Substitutions in a minibinder against a BadM/Rrf2 family transcriptional regulator

The target is a BadM/Rrf2 family transcriptional regulator from Alphaproteobacteria.

Target sequence: MRLTNRTDIAVRTLMYLAIHDDRIVPIDEIVEKTASHRSQVVAAVQKLRKTGYIKSTVGRSGGVALDRDPGDIRISSIVKLIEPDFFLTECHEKNCAARCTFYTACQLRSALDGALEAFFAALSRVTLADLVDNKNELLTAIDGSRSRNTPEMMR

Starting binder sequence: GRRARAREGASILIAARALGLISDDAFDRQLAAVARRYGLPIDSVLDVSPATLRRVAERLRQDPPAVLRQLFPDARDEAEVRRRVRGYF

Predicted structure:
């Protein structure tokens, strides 16, 4: 079970768009700022557009923007979209005769199924908004813009 | 309700993609179509559990046309379902 670079790039693309929610963002800017291969960013954008997470515009000033509120985008949903085979096991009841031979493999698969359930229960609580909660601090670091006051004392 | 029907459709699509029964492009387009058909955000449609996905995958292994027909309630017969599924492979 392994998350791919595709998932990482898709999430980084979404985070960048959430930070720059006031404008259309050119794809070349996303490639530069996320330090990703252009072909991988283009593939992520196409998948996110086809499934309704982002919208695109054409032309010289073209680019992409979010088409959903960041608070309505769960990271678990993005993983399910990019990694559909991640949620399946090959083990099933039809291998009963093989189960007696592979008892340890069945116990391991059951444990991994439980871990998978716990993993996605935790991810279902994380939204894109949570990932970019420090938007003003990120903008200040990138652009040299005046930082906002912090409501809490430094740790 | 409509939310449950949409999530069932999404579960079928996720399992079918993972089993290699539909292409990635067909998966993307059909998932968006399910969300539009029921008027739901894609994120809500994708709110399905791994346990549900495993159950649907087992049904797909046993009888793919019967399960895939649920994606196309307007299909007249199984031949039409098979044509729509093949167009997505």
């Amino acid at each position: 079970m392994r998350l791919t670079n595709r998932t990482d790039i898709a999430v980084r693309t979404l985070m960048y768009l959430a930070i720059h929610d006031d404008r259309i963002v050119p794809i070349d800017e996303i490639v530069e700022k996320t330090a990703s291969h252009r072909s991988q960013v283009v593939a992520a954008v196409q998948k996110l557009r086809k499934t309704g997470y982002i919208k695109s515009t054409v032309g010289r000033s073209g680019g992409v923007a979010l088409d959903r509120d960041p608070g309505d985008i769960r990271i678990s949903s993005i993983v399910k979209l990019i990694e559909p085979d991640f949620f399946l096991t090959e083990c099933h009841e039809k291998n009963c005769a093989a189960r007696c031979t592979f008892y340890t493999a069945c116990q391991l698969r059951s444990a991994l199924d439980g871990a998978l359930e716990a993993f996605f229960a935790a991810l279902s609580r994380v939204t894109l908004a949570d990932l970019v909660d420090n938007k003003n601090e990120l903008l200040t670091a990138i652009d040299g813009s005046r930082s906002r006051n912090t409501p809490e004392m430094m740790r | 309700g409509r939310r449950a029907r949409a999530r069932e459709g999404a579960s079928i699509l996720i399992a079918a993609r993972a089993l290699g029964l539909i292409s990635d492009d067909a998966f993307d387009r059909q998932l968006a179509a399910v969300a539009r058909r029921y008027g739901l955000p894609i994120d809500s449609v994708l709110d399905v559990s791994p346990a549900t996905l495993r159950r649907v995958a087992e049904r797909l292994r046993q009888d793919p046309p019967a399960v895939l027909r649920q994606l196309f309630p307007d299909a007249r017969d199984e031949a039409e379902v098979r044509r729509r599924v093949r167009g997505y492979f």

All structures and binding effects described here are computed, and none has been measured.

1. D28I/R61N is computed to be strongly unfavorable relative to the starting design, and the candidate has no reliable pose. Binder Asp28 normally forms a salt bridge with target Lys47 and rests against Lys50 and Thr51, whereas binder Arg61 only grazes the target. Losing an acid beside these lysines is the likelier cause, though neither substitution is tested alone.

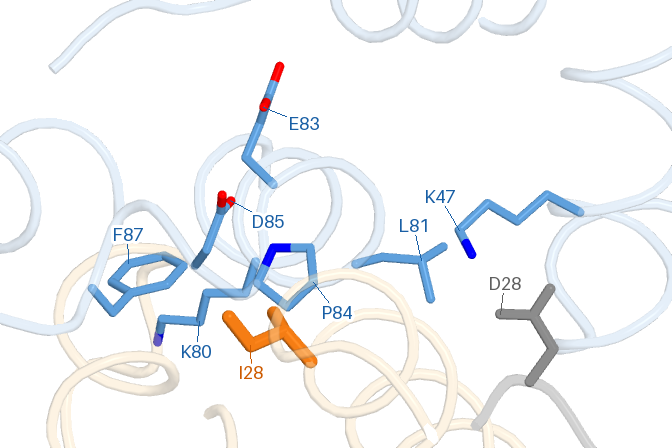
D28I overlaid on the earlier pose near target Lys47 and Leu81, with the old side chain gray, the new one orange and target residues blue. In every panel, a dashed line is a polar contact in that particular model; some don't hold up in repeat predictions, and the text doesn't count them.

2. The calculation strongly disfavors A18D, and no convincing complex emerges. Ala18, on the binder's first helix, lies against Pro84, Asp85 and Leu88 in a target loop. Aspartate probably suits this spot poorly because it brings negative charge close to target Asp85 and into partly nonpolar surroundings.

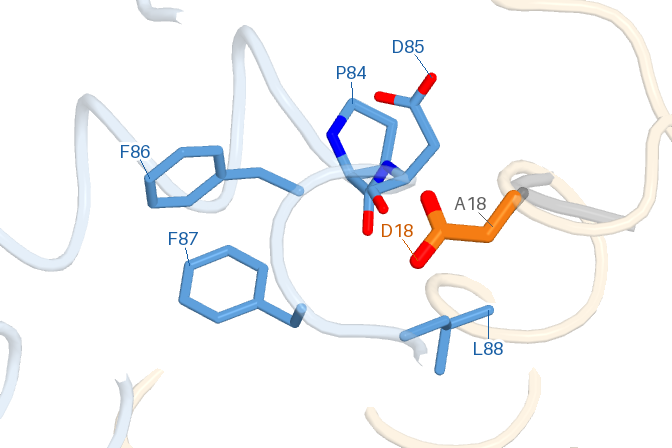
A18D overlaid on the earlier pose near target Pro84, Asp85 and Leu88.

3. D43E/L46D, in the binder's third helix, is also strongly disfavored by the calculation. Binder Asp43 hydrogen bonds to target Tyr53 and Ser77 and holds Arg74 through both a salt bridge and backbone hydrogen bonds. Binder Leu46 sits against target Ser77, with its backbone bonded to Lys80. The candidate's placement is uncertain, but glutamate may overreach the polar partners while aspartate removes a nonpolar contact.

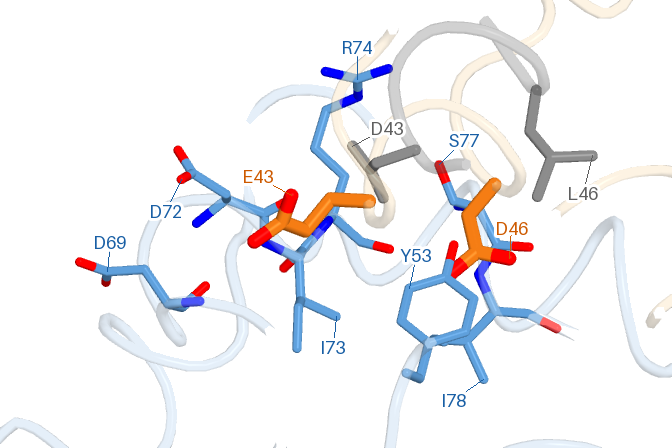
D43E/L46D overlaid on the earlier pose near target Tyr53, Arg74 and Ser77.

4. I14V/P50D is computed to be highly unfavorable, leaving no dependable pose. In the starting design, binder Ile14 touches target Pro84, and binder Pro50 lies against Leu116 and Glu117 on a target helix. Valine shortens the reach at 14, and aspartate at 50 would face a hydrophobic residue and a like charge. Either could contribute.

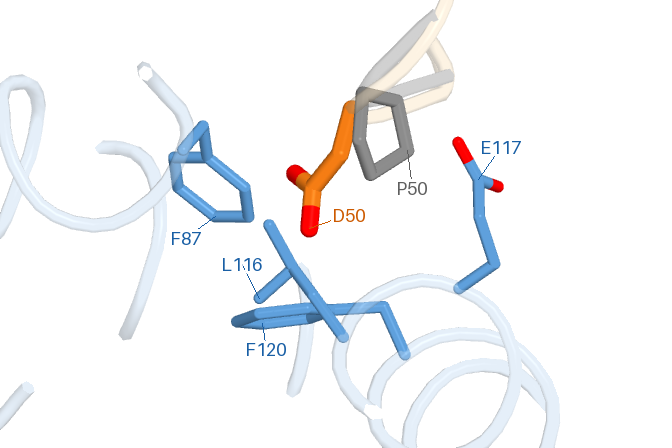
P50D overlaid on the earlier pose near target Leu116, Glu117 and Phe120.

5. The combination I14P/A32D/V48D/A51K is heavily disfavored by the calculation and cannot be placed with confidence. Binder Val48 and Ala51 originally make backbone hydrogen bonds to target Lys80 and Glu117, respectively, while binder Ala32 hardly reaches the target. Proline at 14 could distort the first helix, and the new charges could disturb those backbone bonds, but the effects cannot be separated.

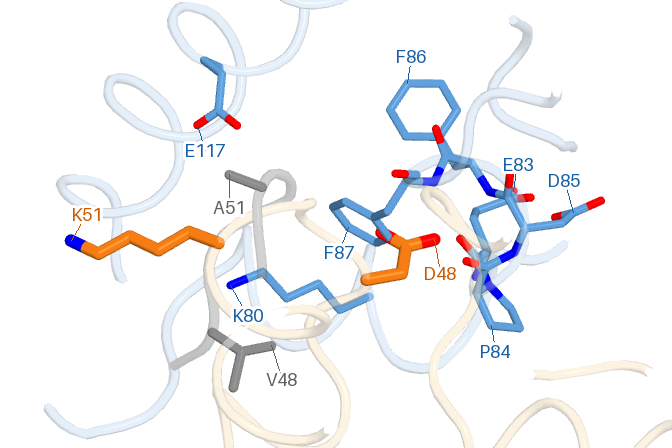
V48D/A51K overlaid on the earlier pose near target Lys80 and Glu117.

6. For A15S/D24A/D43F/P50T, the computed effect is strongly unfavorable, again without a reliable pose. Binder Ala15 has no lasting target contact, and binder Asp24 only brushes target Lys47 at this stage. Phenylalanine at 43 cannot reproduce the aspartate's side-chain hydrogen bonds or salt bridge, a plausible cause, although the binder's proline contact with target Leu116 changes too.

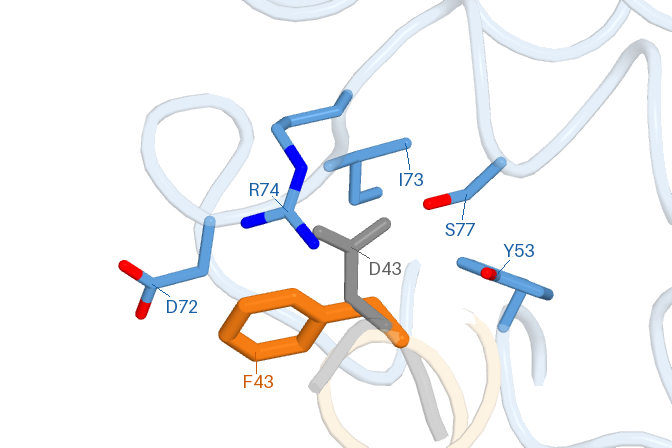
D43F overlaid on the earlier pose near target Tyr53, Arg74 and Ser77.

7. D43Q/S44D/L46N/A51Y is strongly disfavored by the calculation, so the starting design remains the running best. No pose is trustworthy enough to show new contacts. Glutamine at binder position 43 can hydrogen bond but lacks a charge to pair with target Arg74, and asparagine makes the Leu46 site polar. Acid at 44 and bulk at 51 further obscure the cause.

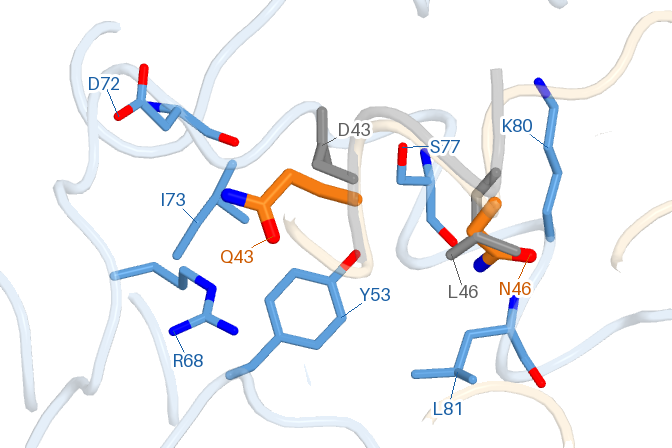
D43Q/L46N overlaid on the earlier pose near target Tyr53, Ser77 and Lys80.

8. P50F is computed to be strongly favorable and becomes the running best. At the start of the binder's fourth helix, Phe50 keeps the proline's contacts with target Leu116 and Glu117 and extends to Phe86, Asp113 and Phe120. The ring appears to cover this largely hydrophobic patch more fully. Binder Ile14 and Ala18 also gain contact with target Phe86, and binder Arg17 bonds to the backbone of target Glu83, while binder Leu53 leaves target Phe87.

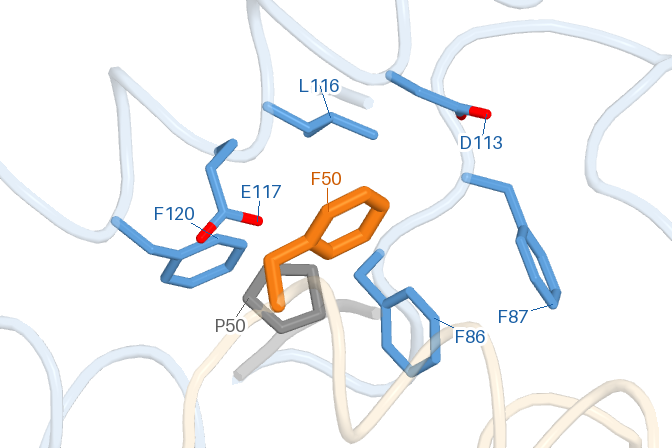
P50F with target Phe86, Asp113, Leu116, Glu117 and Phe120.

9. Against this running best, I42S/R54I is computed to be very unfavorable and yields no credible pose. Binder Ile42 had rested on target Thr51 and Tyr53, and binder Arg54 on target Asp113. Serine offers little nonpolar surface, and isoleucine removes a positive charge from an acidic neighborhood, so both are reasonable suspects.

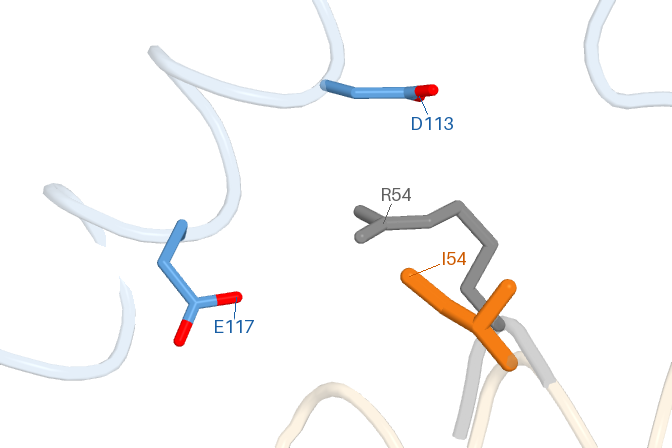
R54I overlaid on the earlier pose near target Asp113 and Glu117.

10. The calculation strongly disfavors D25E/D43G. Binder Asp25 forms a salt bridge with target Lys50, but Glu25 holds no stable contact despite having the same charge. Binder Gly43 merely skims target Tyr53 and Ser77, and the interactions with Arg74 disappear. Binder Ile14 and Ala18 also shift off target Phe86. The loss of polar anchoring at both substituted sites probably explains the decline.

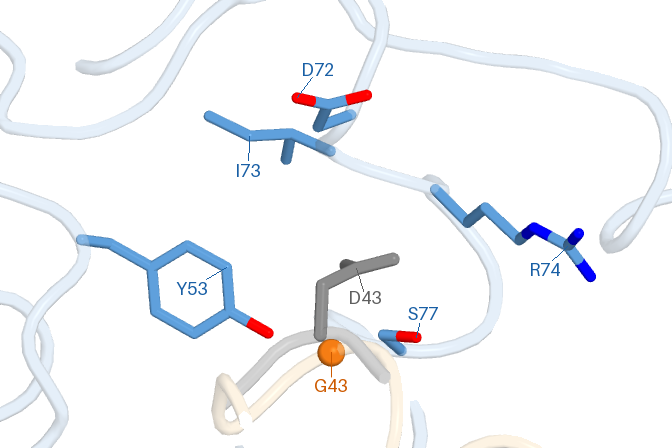
D43G with target Tyr53, Arg74 and Ser77.

11. F50H/R54K is computed to be markedly unfavorable. Binder His50 still meets target Leu116, Glu117 and Phe120 but no longer reaches Phe86 or Asp113. Binder Lys54 gains a salt bridge with target Asp113, which does not rescue the candidate. A polar ring may suit the hydrophobic patch poorly, though the lysine's share in the result is unknown.

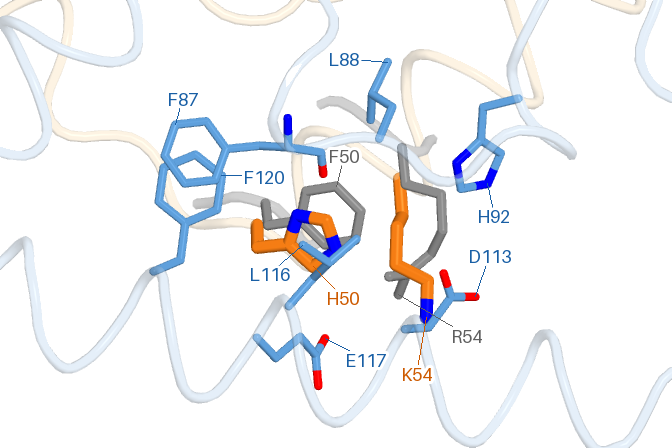
F50H/R54K with target Asp113, Leu116, Glu117 and Phe120.

12. L46V alone is strongly disfavored by the calculation. Binder Val46 retains both the contact with target Ser77 and the backbone hydrogen bond to Lys80, so its own contacts do not explain the result. Nearby packing rearranges, with binder Asp43 leaving target Ile73 and binder Ile42 reaching target Leu81. The shorter, beta-branched side chain may support the third helix less well.

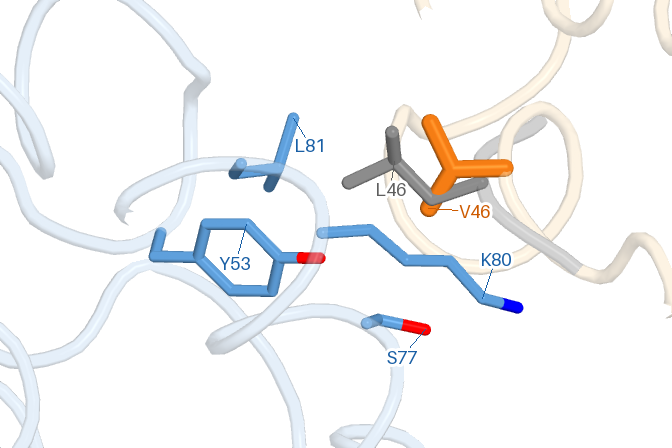
L46V with target Ser77, Lys80 and Leu81.

13. S44A/L46P/V48L/V81L is computed to be strongly unfavorable, with no well-defined pose. Binder Ser44 is only at the edge of target Arg74, and binder Val81 has no persistent target contact. Proline at 46 and a larger residue at 48 could reshape the binder segment whose backbone holds target Lys80, though no single substitution can be blamed.

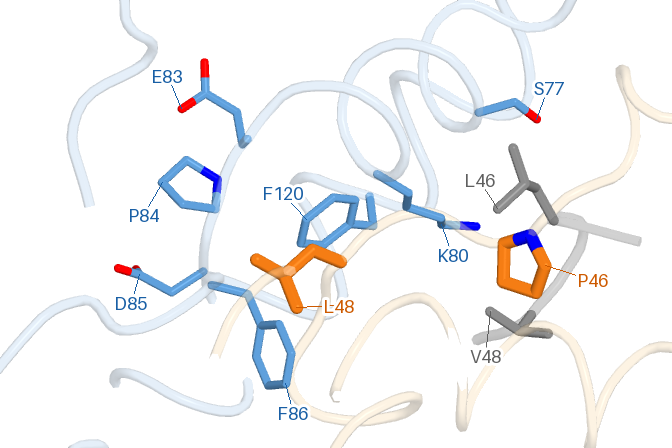
V48L/L46P overlaid on the earlier pose near target Ser77, Lys80 and Phe86.

14. E8L/I42V is favored by the calculation, and both substitutions join Phe50 in the running best. Binder position 8 has no stable target contact before or after. Binder Val42 keeps target Thr51 but gives up Tyr53, while neighboring Asp43 gains a backbone hydrogen bond to target Ser77 and loses its packing against Arg74. The third helix may settle more comfortably, but an indirect effect of Leu8 is also possible.

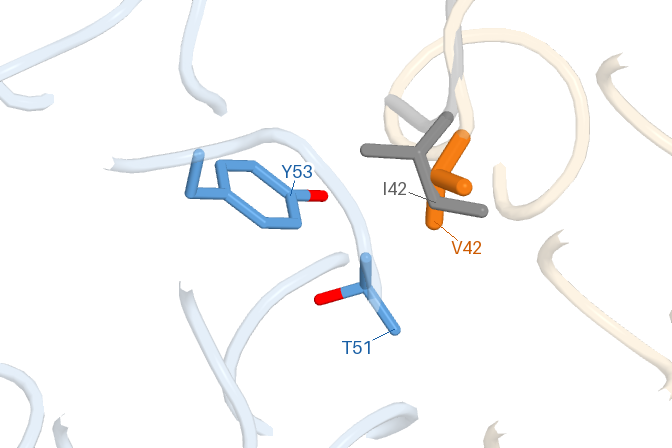
I42V with target Thr51 and Tyr53.

15. The calculation strongly disfavors F50P/R59A and finds no reliable pose. Restoring proline removes the binder ring that spans target Phe86, Leu116 and Phe120, which plausibly costs hydrophobic contact in this sequence. Binder Arg59 does not engage the target consistently, although it could matter to the binder's own structure.

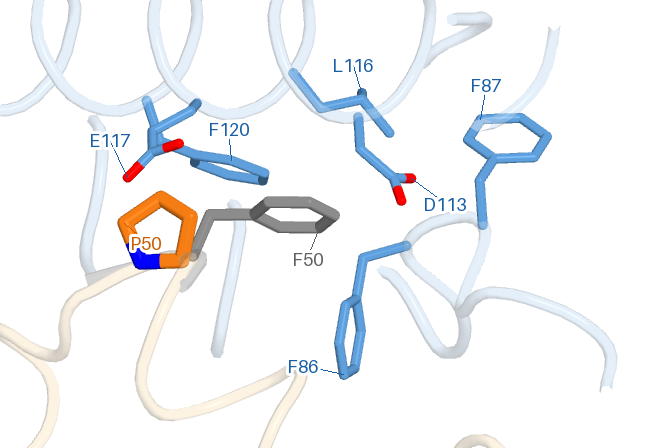
F50P overlaid on the earlier pose near target Phe86, Leu116 and Phe120.

16. A18Q/S23K/F50P/L53I is computed to be favorable and becomes the running best, with Leu8 and Val42 retained. Binder Gln18 lies against target Asp85 and Phe87 and hydrogen bonds to the Phe86 backbone. Binder Pro50 contacts target Leu116, Glu117 and Phe120, while binder Ile53 only grazes Phe86 and Lys23 has no regular partner. Binder Leu46 gains target Leu81, and binder Arg54 forms a salt bridge with Glu117. Phenylalanine at 50 is therefore dispensable in this context. The glutamine's hydrogen bond may compensate, but the gain belongs to the whole set.

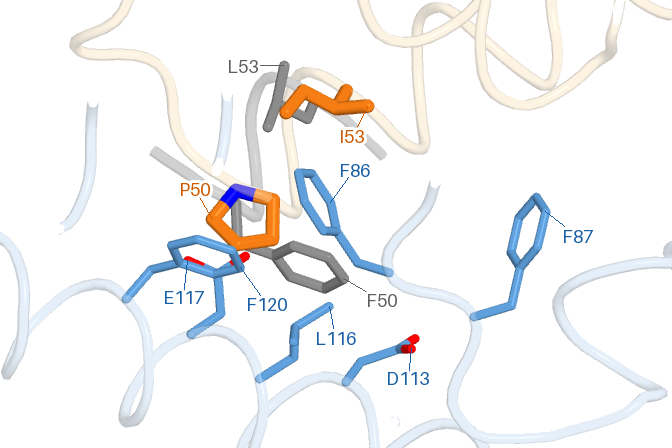
F50P/L53I with target Phe86, Leu116, Glu117 and Phe120.

17. D28E/D43P is disfavored by the calculation. Binder Glu28 keeps the salt bridge to target Lys47 and adds one to Lys50. Binder Pro43, however, only rests on target Tyr53, and the aspartate's hydrogen bonds and salt bridge are gone. That loss probably outweighs any benefit at 28.

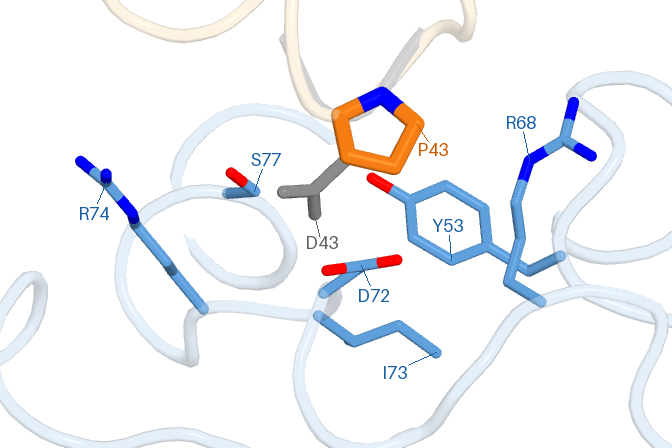
D43P with target Tyr53, Arg74 and Ser77.

18. D24K is computed to be strongly unfavorable, and the candidate has no dependable pose. In the running best, Asp24 on the binder's second helix forms salt bridges with target Arg6 and Lys47. Reversing its charge presumably replaces that attraction with repulsion, at a position that looked peripheral in the starting design.

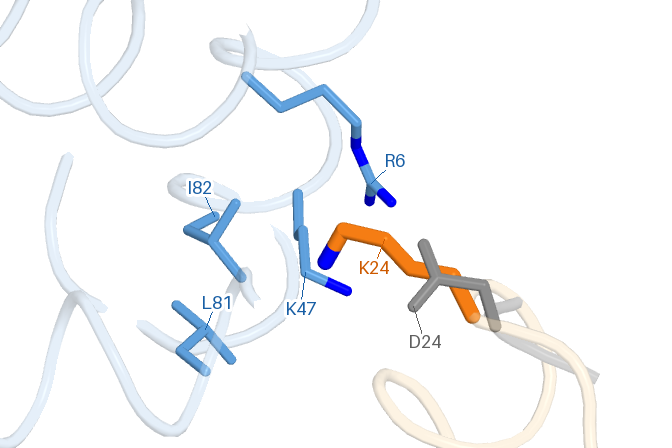
D24K overlaid on the earlier pose near target Arg6 and Lys47.

The best design overall is candidate 16, which differs from the start by E8L/A18Q/S23K/I42V/L53I. It is computed to be much more favorable than the starting design, and its interface is predicted with confidence.

Final binder sequence: GRRARARLGASILIAARQLGLIKDDAFDRQLAAVARRYGLPVDSVLDVSPATIRRVAERLRQDPPAVLRQLFPDARDEAEVRRRVRGYF

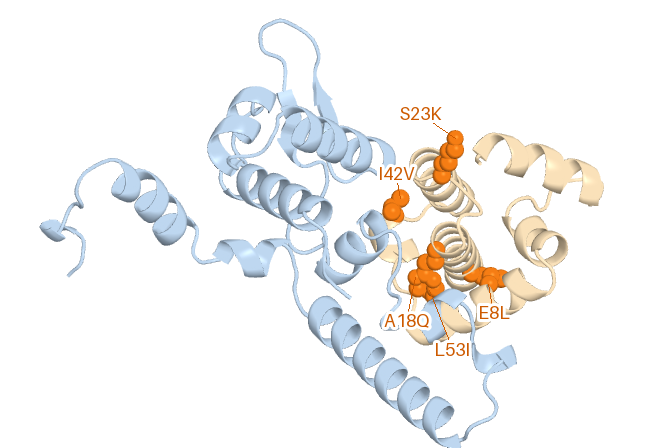
The final complex, with the target pale blue, the binder pale orange and side chains that differ from the start as orange spheres.

The predictions favor a binder that matches the target's separate charged patches. Acids at binder positions 24, 25 and 28 face target Arg6, Lys47 and Lys50, while binder Arg54 pairs with target Asp113 and Glu117. Aspartate at 43 is preferred for the site formed by target Tyr53, Arg74 and Ser77: every candidate replacing it is disfavored, though each carries other substitutions. Next to it, the models favor valine or isoleucine at 42 and leucine at 46, with the binder backbone at 46 and 48 bonded to target Lys80.

Against target Leu116 and Phe120, the predictions favor a nonpolar residue at binder position 50. Phenylalanine helps in the starting sequence, while proline serves in the final combination. The target loop around Asp85 and Phe86 accepts an uncharged residue at binder position 18, and both Gln18 and Arg17 can hydrogen bond to its backbone. The clearest things to avoid, each predicted to be costly on its own, are aspartate at 18, lysine at 24 and valine at 46. Polar residues at 50 and prolines at 14, 43 or 46 also look risky, though that evidence comes only from combined substitutions.